The binding site on the bacterial methionine sulfoxide reductase MsrA poses a problem of mixed chemistry. Tyrosine and tryptophan rings lie among cysteines, charged side chains and exposed loop backbone, so a binder must cover nonpolar surface without stranding polar groups. Substitutions in a 90-residue helical minibinder were examined against this site. All structures and binding effects were predicted by computation, and none was measured.

Target sequence: MARERRIDFHPGVVPSNRTGSSVDSLVERIREDALARGHDLFLFGAACFWSPESEFRLIPGVIAKAVGFSGGHVAEPNYYTVCNGNTGHAEVVLVEFDPAVISYSELVDAFFAAHDASHWEKDYQYRSAIFVYDDAQSAVAERTVETRRARGHKVKTEVTDATAFWPAEDYHQQYYEKRGLAKPVGKPGLF

Starting binder: RRRRELTEEEVLQIFGEMKEFLHFLRRLARKYFGDEVDIDDDDELAEYYIKLLSENSDKLDEHDKEILEFMREDYLELKERLREHERRRR

Modelled complex:
Amino acid sequence: MARERRIDFHPGVVPSNRTGSSVDSLVERIREDALARGHDLFLFGAACFWSPESEFRLIPGVIAKAVGFSGGHVAEPNYYTVCNGNTGHAEVVLVEFDPAVISYSELVDAFFAAHDASHWEKDYQYRSAIFVYDDAQSAVAERTVETRRARGHKVKTEVTDATAFWPAEDYHQQYYEKRGLAKPVGKPGLF
Amino acid sequence: RRRRELTEEEVLQIFGEMKEFLHFLRRLARKYFGDEVDIDDDDELAEYYIKLLSENSDKLDEHDKEILEFMREDYLELKERLREHERRRR
Repeated sequence: MARERRIDFHPGVVPSNRTGSSVDSLVERIREDALARGHDLFLFGAACFWSPESEFRLIPGVIAKAVGFSGGHVAEPNYYTVCNGNTGHAEVVLVEFDPAVISYSELVDAFFAAHDASHWEKDYQYRSAIFVYDDAQSAVAERTVETRRARGHKVKTEVTDATAFWPAEDYHQQYYEKRGLAKPVGKPGLF
Repeated sequence: RRRRELTEEEVLQIFGEMKEFLHFLRRLARKYFGDEVDIDDDDELAEYYIKLLSENSDKLDEHDKEILEFMREDYLELKERLREHERRRR
């Protein structure tokens, strides 16, 4: 069973003032590390990140997850600044998964099952969003949105290129698990 | 007893946590009852959702009920911390 903290994300900080560092380089390194492990990443926002973090942990093929902020223009955000400022960040869950067990397309389906994508959130930080790491992910996400709309679903989900993932404070990680509110892992039909 | 005065950062953190709770309530209300209310005040909106969900608790699955009960208690604790803070400033 994967641990919730197995993902070795940069500790919430893009290296400021370091020569040669950039947001694009940090984004590439996070995904390259997952690919080197034989895995890939799924990055999404689905309102408050507490519940979807707990729900995605139950999906076979999910190796690790973390909650944080992404999609905004402010570096080194924290919960306080995201809640009280115009950072542009969404609350997000970063999921590392084994594509031999579960596909990106199946994770996009799980994303839509885990929240109401038909509603516009008053606070931008809670927006429904899929942040894609390449054209293949973009094509899958966009096709799923198109298919759902063709079937009559309202879909407010933003599909956009992934940027840096900034881990949220430890208080927010595994919020349900730490409070005894998480469903048991490893029993089919108990999720 | 809560003897230590809250810092401004701690007060703002509490407001952020209460906002997160409101969005949890909203998500839960949408799951069981659909989209519904145009209430601008966050406290009034939270109280509306708490009432709605508590009065219909037998319609919620057991896991959602457990989370709602915990979150409601946490919300009350946060409000009490703010009330004590305001009282100490007098």

In the starting model, binder helix 1 ran past target Cys48, Trp50, Tyr79 and Tyr126, while helix 3 lay against target Tyr176, Arg179 and Leu181. Each mutant was built from, and compared with, the best design up to that point, called the template.

## Mutant 1: Glu20Phe, His23Ala

Both substitutions fell in helix 1. Binder Glu20 had rested against target Cys48 and Trp50 and hydrogen-bonded to Tyr79 and Tyr126, close to the like charge of Glu91. Binder His23 had hydrogen-bonded to target Glu121 and touched Tyr126. The pair was computed to be unfavorable, and the mutant could not be placed reliably. Neither new side chain can form hydrogen bonds, a plausible cause.

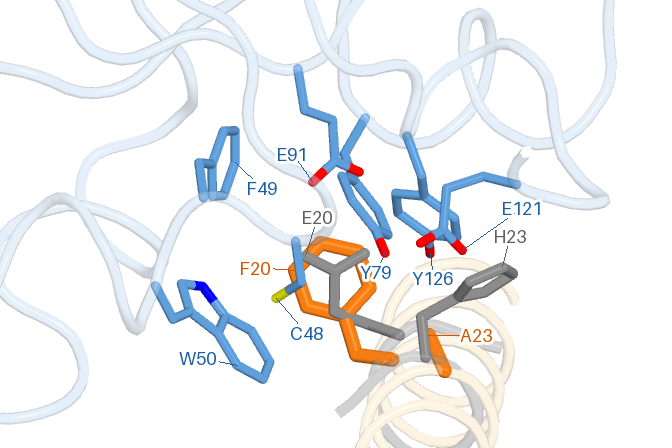
Glu20Phe and His23Ala near target Cys48, Trp50, Tyr79, Glu121 and Tyr126, with old side chains in gray, new ones in orange and target residues in blue. Each close-up shows one of several predicted models, with close polar atoms joined by dashes; the discussion ignores those that don't recur across predictions.

## Mutant 2: Glu20Tyr, Arg27Ile, Met71Val

Besides Glu20, this mutant replaced binder Arg27, which had hydrogen-bonded to the backbone of target Ala114 and touched His115, and binder Met71, which had lain against target Trp50 and Tyr176. Predicted affinity decreased, and the binding geometry was uncertain. Tyrosine may be too bulky for position 20 despite its hydroxyl, although the other substitutions could equally have been responsible.

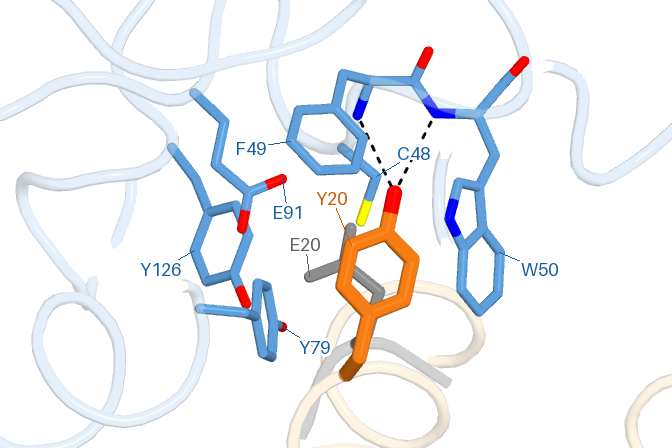
Glu20Tyr near target Cys48, Trp50, Tyr79, Glu91 and Tyr126.

## Mutant 3: Glu20Leu, Arg27Ser, Ile67Leu

Binder Glu20 and Arg27 were changed together with Ile67, a helix 3 residue touching target Tyr176. The predicted effect was strongly negative, and no dependable arrangement emerged. Leucine cannot bond to tyrosine hydroxyls and serine lacks arginine's reach, so polar anchors were probably lost.

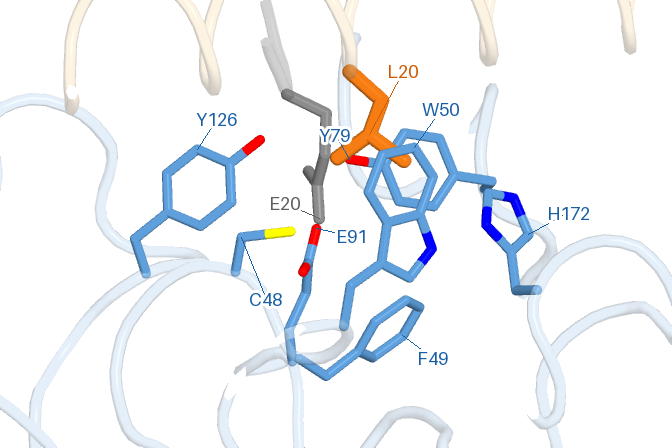
Glu20Leu near target Cys48, Trp50, Tyr79, Glu91 and Tyr126.

## Mutant 4: Gln13Glu

Binder Gln13 in helix 1 had only grazed target Tyr79, Tyr80 and His172. Predicted affinity was essentially unchanged, and the template was retained. The glutamate remained just as peripheral, which probably made its charge unimportant.

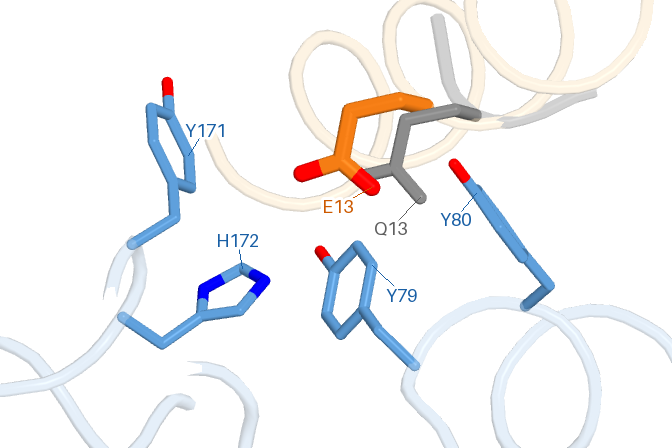
Gln13Glu near target Tyr79, Tyr80, Tyr171 and His172.

## Mutant 5: Glu17Trp, Arg26Tyr, Asp74Gly

Binder Glu17 had contacted target Tyr171. Binder Arg26 had marginal contact with target His119 and Glu121, as did binder Asp74 with target Tyr175. The combination was computed to be neutral and was not kept. Trp17 met target Trp50 and hydrogen-bonded to Tyr175, binder Tyr26 lay against target His119, and binder Gly74 made no lasting contact. Any benefit from the rings may have been offset by glycine's low helix propensity.

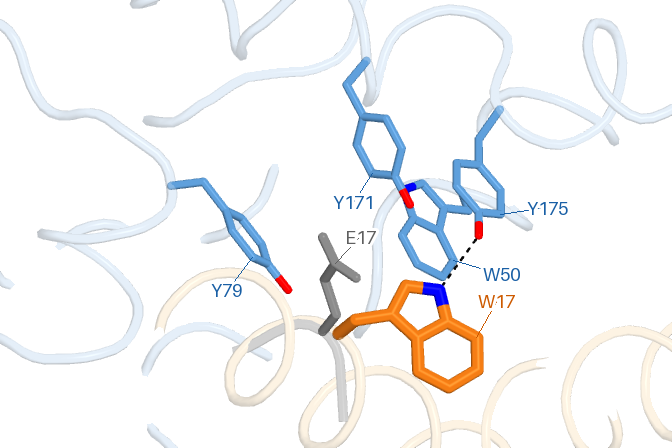
Glu17Trp near target Trp50, Tyr79, Tyr171 and Tyr175.

## Mutant 6: Arg30Pro

Binder Arg30, late in helix 1, had touched target Asp116 and hydrogen-bonded to His119. The predicted effect was negligible, so the template stayed. Proline made no stable contact, but binder Arg26 now lay against target His119, perhaps compensating.

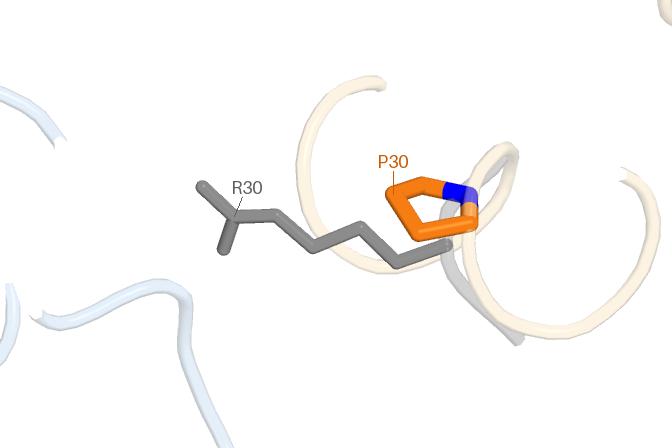
Arg30Pro, with the old binder overlaid on the new pose and no target residue close enough to be drawn.

## Mutant 7: Lys19Ile, Glu20Leu, His23Ile

Along with Glu20 and His23, this mutant replaced binder Lys19, which had formed a salt bridge with target Asp123 and touched Tyr126. Predicted affinity decreased sharply, and the complex could not be modelled with confidence. An entirely aliphatic patch would presumably leave the target's carboxylates and hydroxyls without partners. Every mutant that had lost ground so far had replaced Glu20, though never alone.

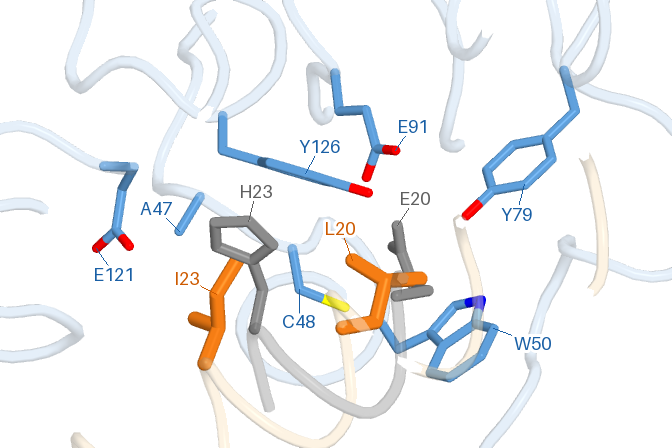
Glu20Leu and His23Ile near target Cys48, Trp50, Tyr79, Glu121 and Tyr126.

## Mutant 8: Asp74Glu

Binder Asp74 in helix 3 had brushed target Tyr175. Lengthening it by one methylene was computed to be favorable, and this mutant became the template. Glu74 had no persistent contact with the target, so the interface did not explain the gain.

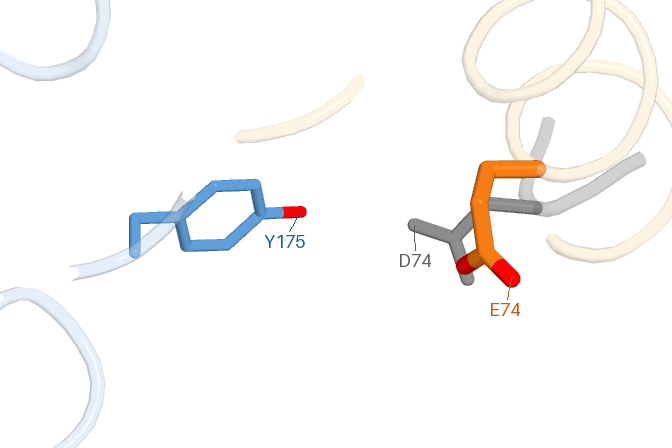
Asp74Glu near target Tyr175.

## Mutant 9: Glu9Asp, Glu20Asp

Binder Glu9 had no regular target partner, whereas Glu20 sat among target Cys48, Trp50, Tyr79 and Tyr126. The predicted effect of shortening both was positive, and both were carried forward. Asp9 remained unengaged. Asp20 kept the tyrosine hydrogen bonds and added one involving backbone with target Tyr126. Binder Gln13 gained a hydrogen bond to target His172, and binder Glu17 a backbone one with target Tyr79. Helix 1 may have seated more closely, but neither substitution was tested alone here.

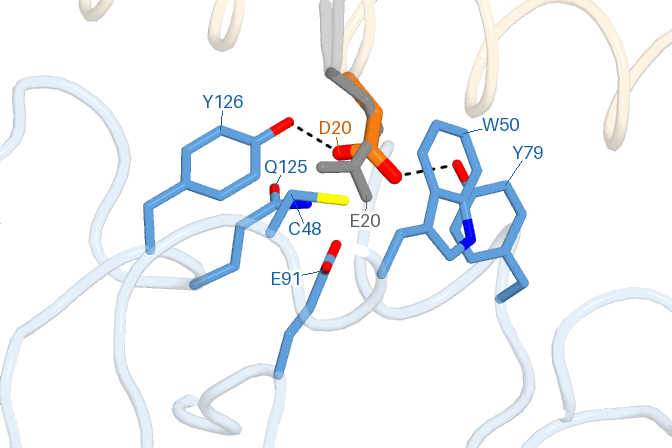
Glu20Asp near target Cys48, Trp50, Tyr79, Glu91 and Tyr126.

## Mutant 10: Phe24Glu

Binder Phe24, one helical turn beyond position 20, had made only glancing contact with target Tyr176. Predicted affinity increased, and the substitution entered the template. Glu24 reached target Cys48 and hydrogen-bonded to Tyr176, suggesting that this spot suited a hydrogen-bond acceptor better than a poorly engaged ring. Binder Arg26 gained a salt bridge with target Glu121 and binder Arg27 a hydrogen bond to target Ser51, although the bond from binder Gln13 to target His172 disappeared.

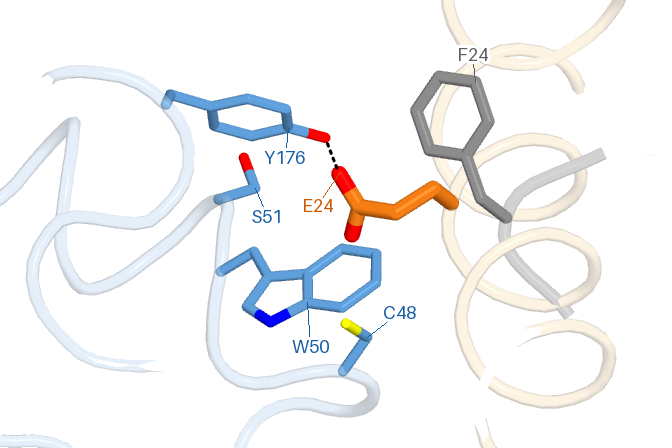
Phe24Glu near target Cys48, Trp50, Ser51 and Tyr176.

## Mutant 11: Glu17His

Binder Glu17 had hydrogen-bonded to target Tyr171 and, through backbone, to Tyr79. Histidine left predicted affinity about level and was not adopted. It lay against target Trp50, Tyr79 and Tyr171 and kept the backbone bond, apparently trading the Tyr171 hydrogen bond for ring contacts of similar value.

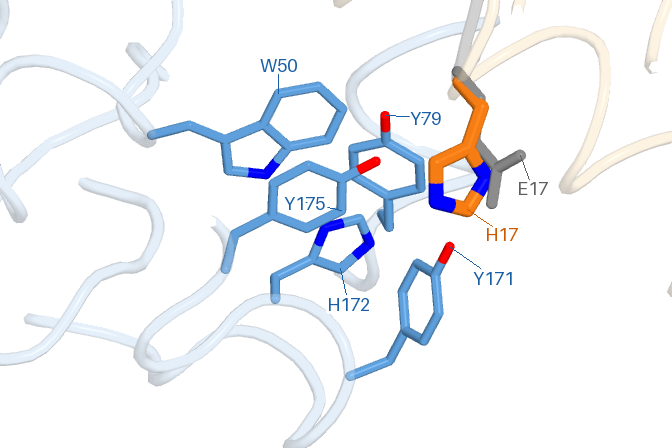
Glu17His near target Trp50, Tyr79, Tyr171 and Tyr175.

## Mutant 12: Glu17Gln, Glu24Gln, Phe70Tyr

Binder Glu17 and Glu24 had hydrogen-bonded to target Tyr171 and Tyr176, respectively, and binder Phe70 had covered target Tyr175, Arg179 and Leu181. The set was computed to be unfavorable and was discarded. Gln17 lost its hydrogen bonds, while Gln24 kept the one to target Tyr176. Binder Tyr70 added bonds to target Tyr175 and Arg179, but binder Ile67 lost contact with target Leu181. The losses may have outweighed the new bonds, though no single substitution could be blamed.

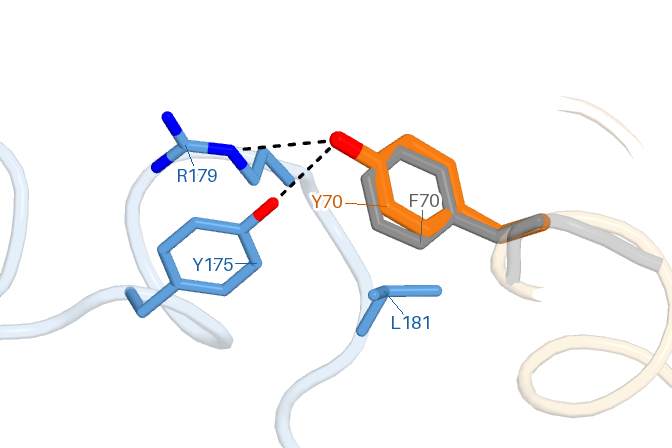
Phe70Tyr near target Tyr175, Arg179 and Leu181.

## Mutant 13: Asp9Gln, His23Ser, Met71Leu

Binder Asp9 had skimmed target Tyr80, binder His23 had touched target Tyr126, and binder Met71 had lain against target Trp50 and Tyr176. Together the substitutions increased predicted affinity, and all were retained. Ser23 hydrogen-bonded to the backbone of target Cys48 while still touching Tyr126, whereas Gln9 and Leu71 made little or no contact. Binder Glu24 now also met target Trp50. The small polar serine may have improved the fit, but its contribution was not isolated.

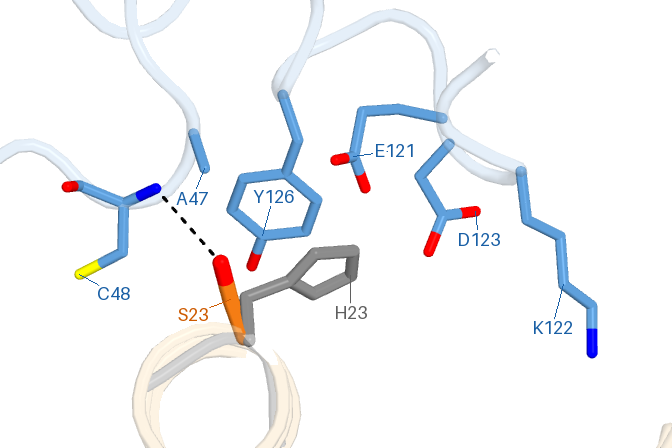
His23Ser near target Ala47, Cys48, Glu121 and Tyr126.

## Mutant 14: Phe21Tyr, Glu66Thr

Binder Phe21 had rested against target Trp50, and binder Glu66 had been at the fringe of target Leu181. No appreciable effect was predicted, and the template stood. Tyr21 kept the ring contact and hydrogen-bonded to target Tyr175, while Thr66 stayed marginal. Binder Glu17 lost packing against target Tyr171, possibly cancelling the gain.

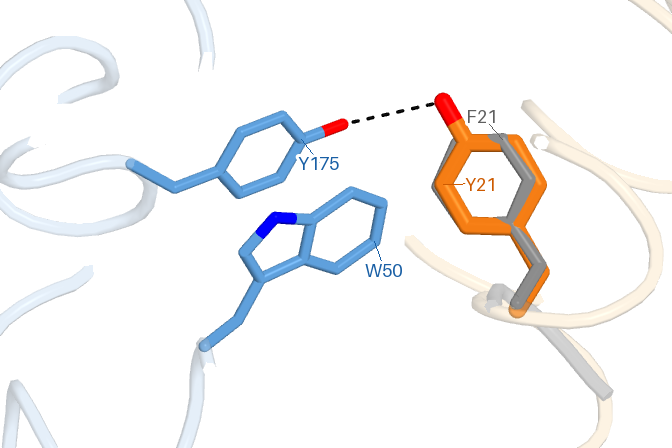
Phe21Tyr near target Trp50 and Tyr175.

## Mutant 15: Leu12Phe

Binder Leu12, early in helix 1, had contacted target Tyr80 and Asn84. The substitution was computed to be neutral and was not kept. Phenylalanine touched the same residues, suggesting that leucine already supplied enough nonpolar surface.

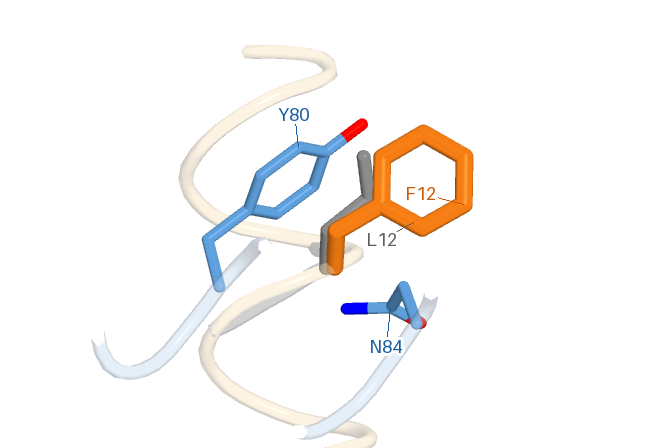
Leu12Phe near target Tyr80 and Asn84.

## Mutant 16: Glu17Asp, Asp20Gln

Binder Glu17 had hydrogen-bonded to target Tyr79 and Tyr171, and binder Asp20 to target Tyr79 and Tyr126, near Glu91. Predicted affinity scarcely moved, leaving the template in place. Asp17 preserved the glutamate's contacts. Gln20 still bonded to target Tyr126 but exchanged the Tyr79 bond for one to Glu91, removing the like-charge pairing. Position 20 therefore seemed to need hydrogen bonding more than a negative charge.

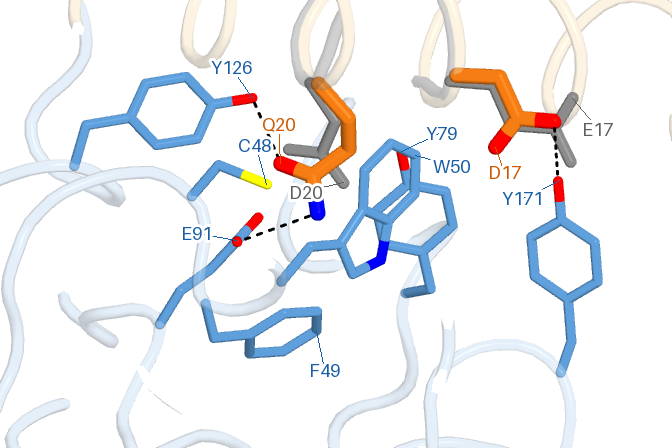
Asp20Gln and Glu17Asp near target Trp50, Tyr79, Glu91, Tyr126 and Tyr171.

## Mutant 17: Ile67Ala

Binder Ile67 had been in contact with target Tyr176 and Leu181. The predicted effect was negative, and isoleucine was kept. Alanine maintained neither contact, so lost hydrophobic packing was the likely cause. Binder loop residues Glu36 and Asp40 also lost contacts with target His119 and Lys122, respectively.

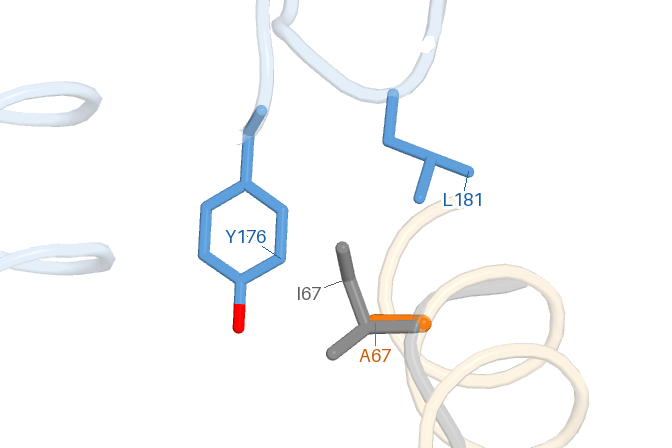
Ile67Ala near target Tyr176 and Leu181.

## Mutant 18: Asp20Glu

This substitution restored the starting residue in place of binder Asp20, which had bonded to target Tyr79 and Tyr126 beside Cys48 and Trp50. It was computed to make little difference and was not adopted. Glu20 retained those interactions. Either acid thus suited this template, which cautioned against crediting aspartate alone for the gain in mutant 9.

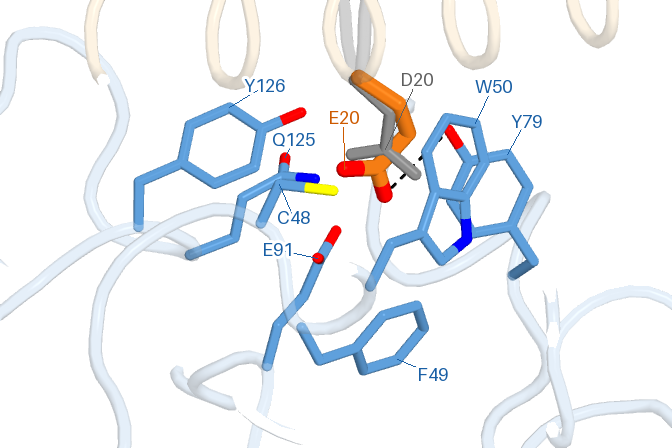
Asp20Glu near target Cys48, Trp50, Tyr79, Glu91 and Tyr126.

## The final design and the preferences of the site

Mutant 13 was the best design overall, with a confidently modelled interface and far higher predicted affinity than the starting binder. It differed from the start by Glu9Gln, Glu20Asp, His23Ser, Phe24Glu, Met71Leu and Asp74Glu.

Final binder: RRRRELTEQEVLQIFGEMKDFLSELRRLARKYFGDEVDIDDDDELAEYYIKLLSENSDKLDEHDKEILEFLREEYLELKERLREHERRRR

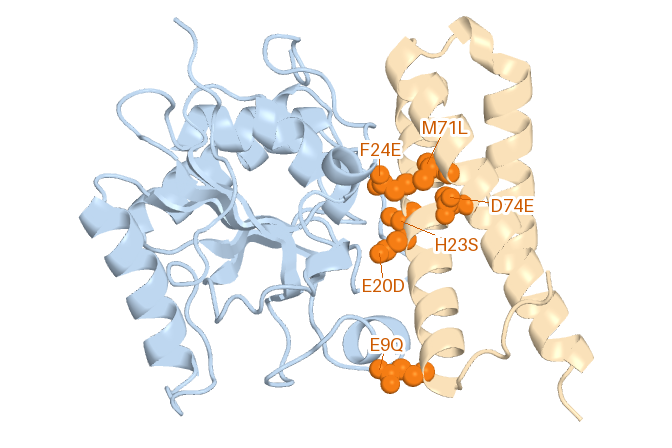
The final complex, with the target in pale blue, the binder in pale orange and side chains that differ from the start as orange spheres.

The predictions favored a polar center on helix 1. Binder position 20 accommodated Asp, Glu or Gln, each hydrogen-bonding to target Tyr126 and to Tyr79 or Glu91. Glutamate at binder position 24, bonding to target Tyr176 and Ser51, was preferred to phenylalanine, and the best design had a small serine at 23 against the target Cys48 backbone. Long basic side chains flanked this center, with binder Lys19 reaching target Asp123 and binder Arg27 the backbone of target Ala46, Cys48 and Ala114, although neither was tested alone.

Nonpolar contacts completed the modelled interface: binder Leu12 against target Tyr80, binder Phe21 against target Trp50, and binder Ile67 and Phe70 against target Tyr176 and Leu181. Binder positions 13, 17 and 30 tolerated single substitutions, and glutamate at 74 was favored for reasons the contacts did not reveal. Added rings or hydrogen bonds did not reliably raise predicted affinity. The predictions argued against trimming Ile67 to alanine and, above all, against combinations that put aromatic or aliphatic residues at position 20 while stripping its polar neighbors.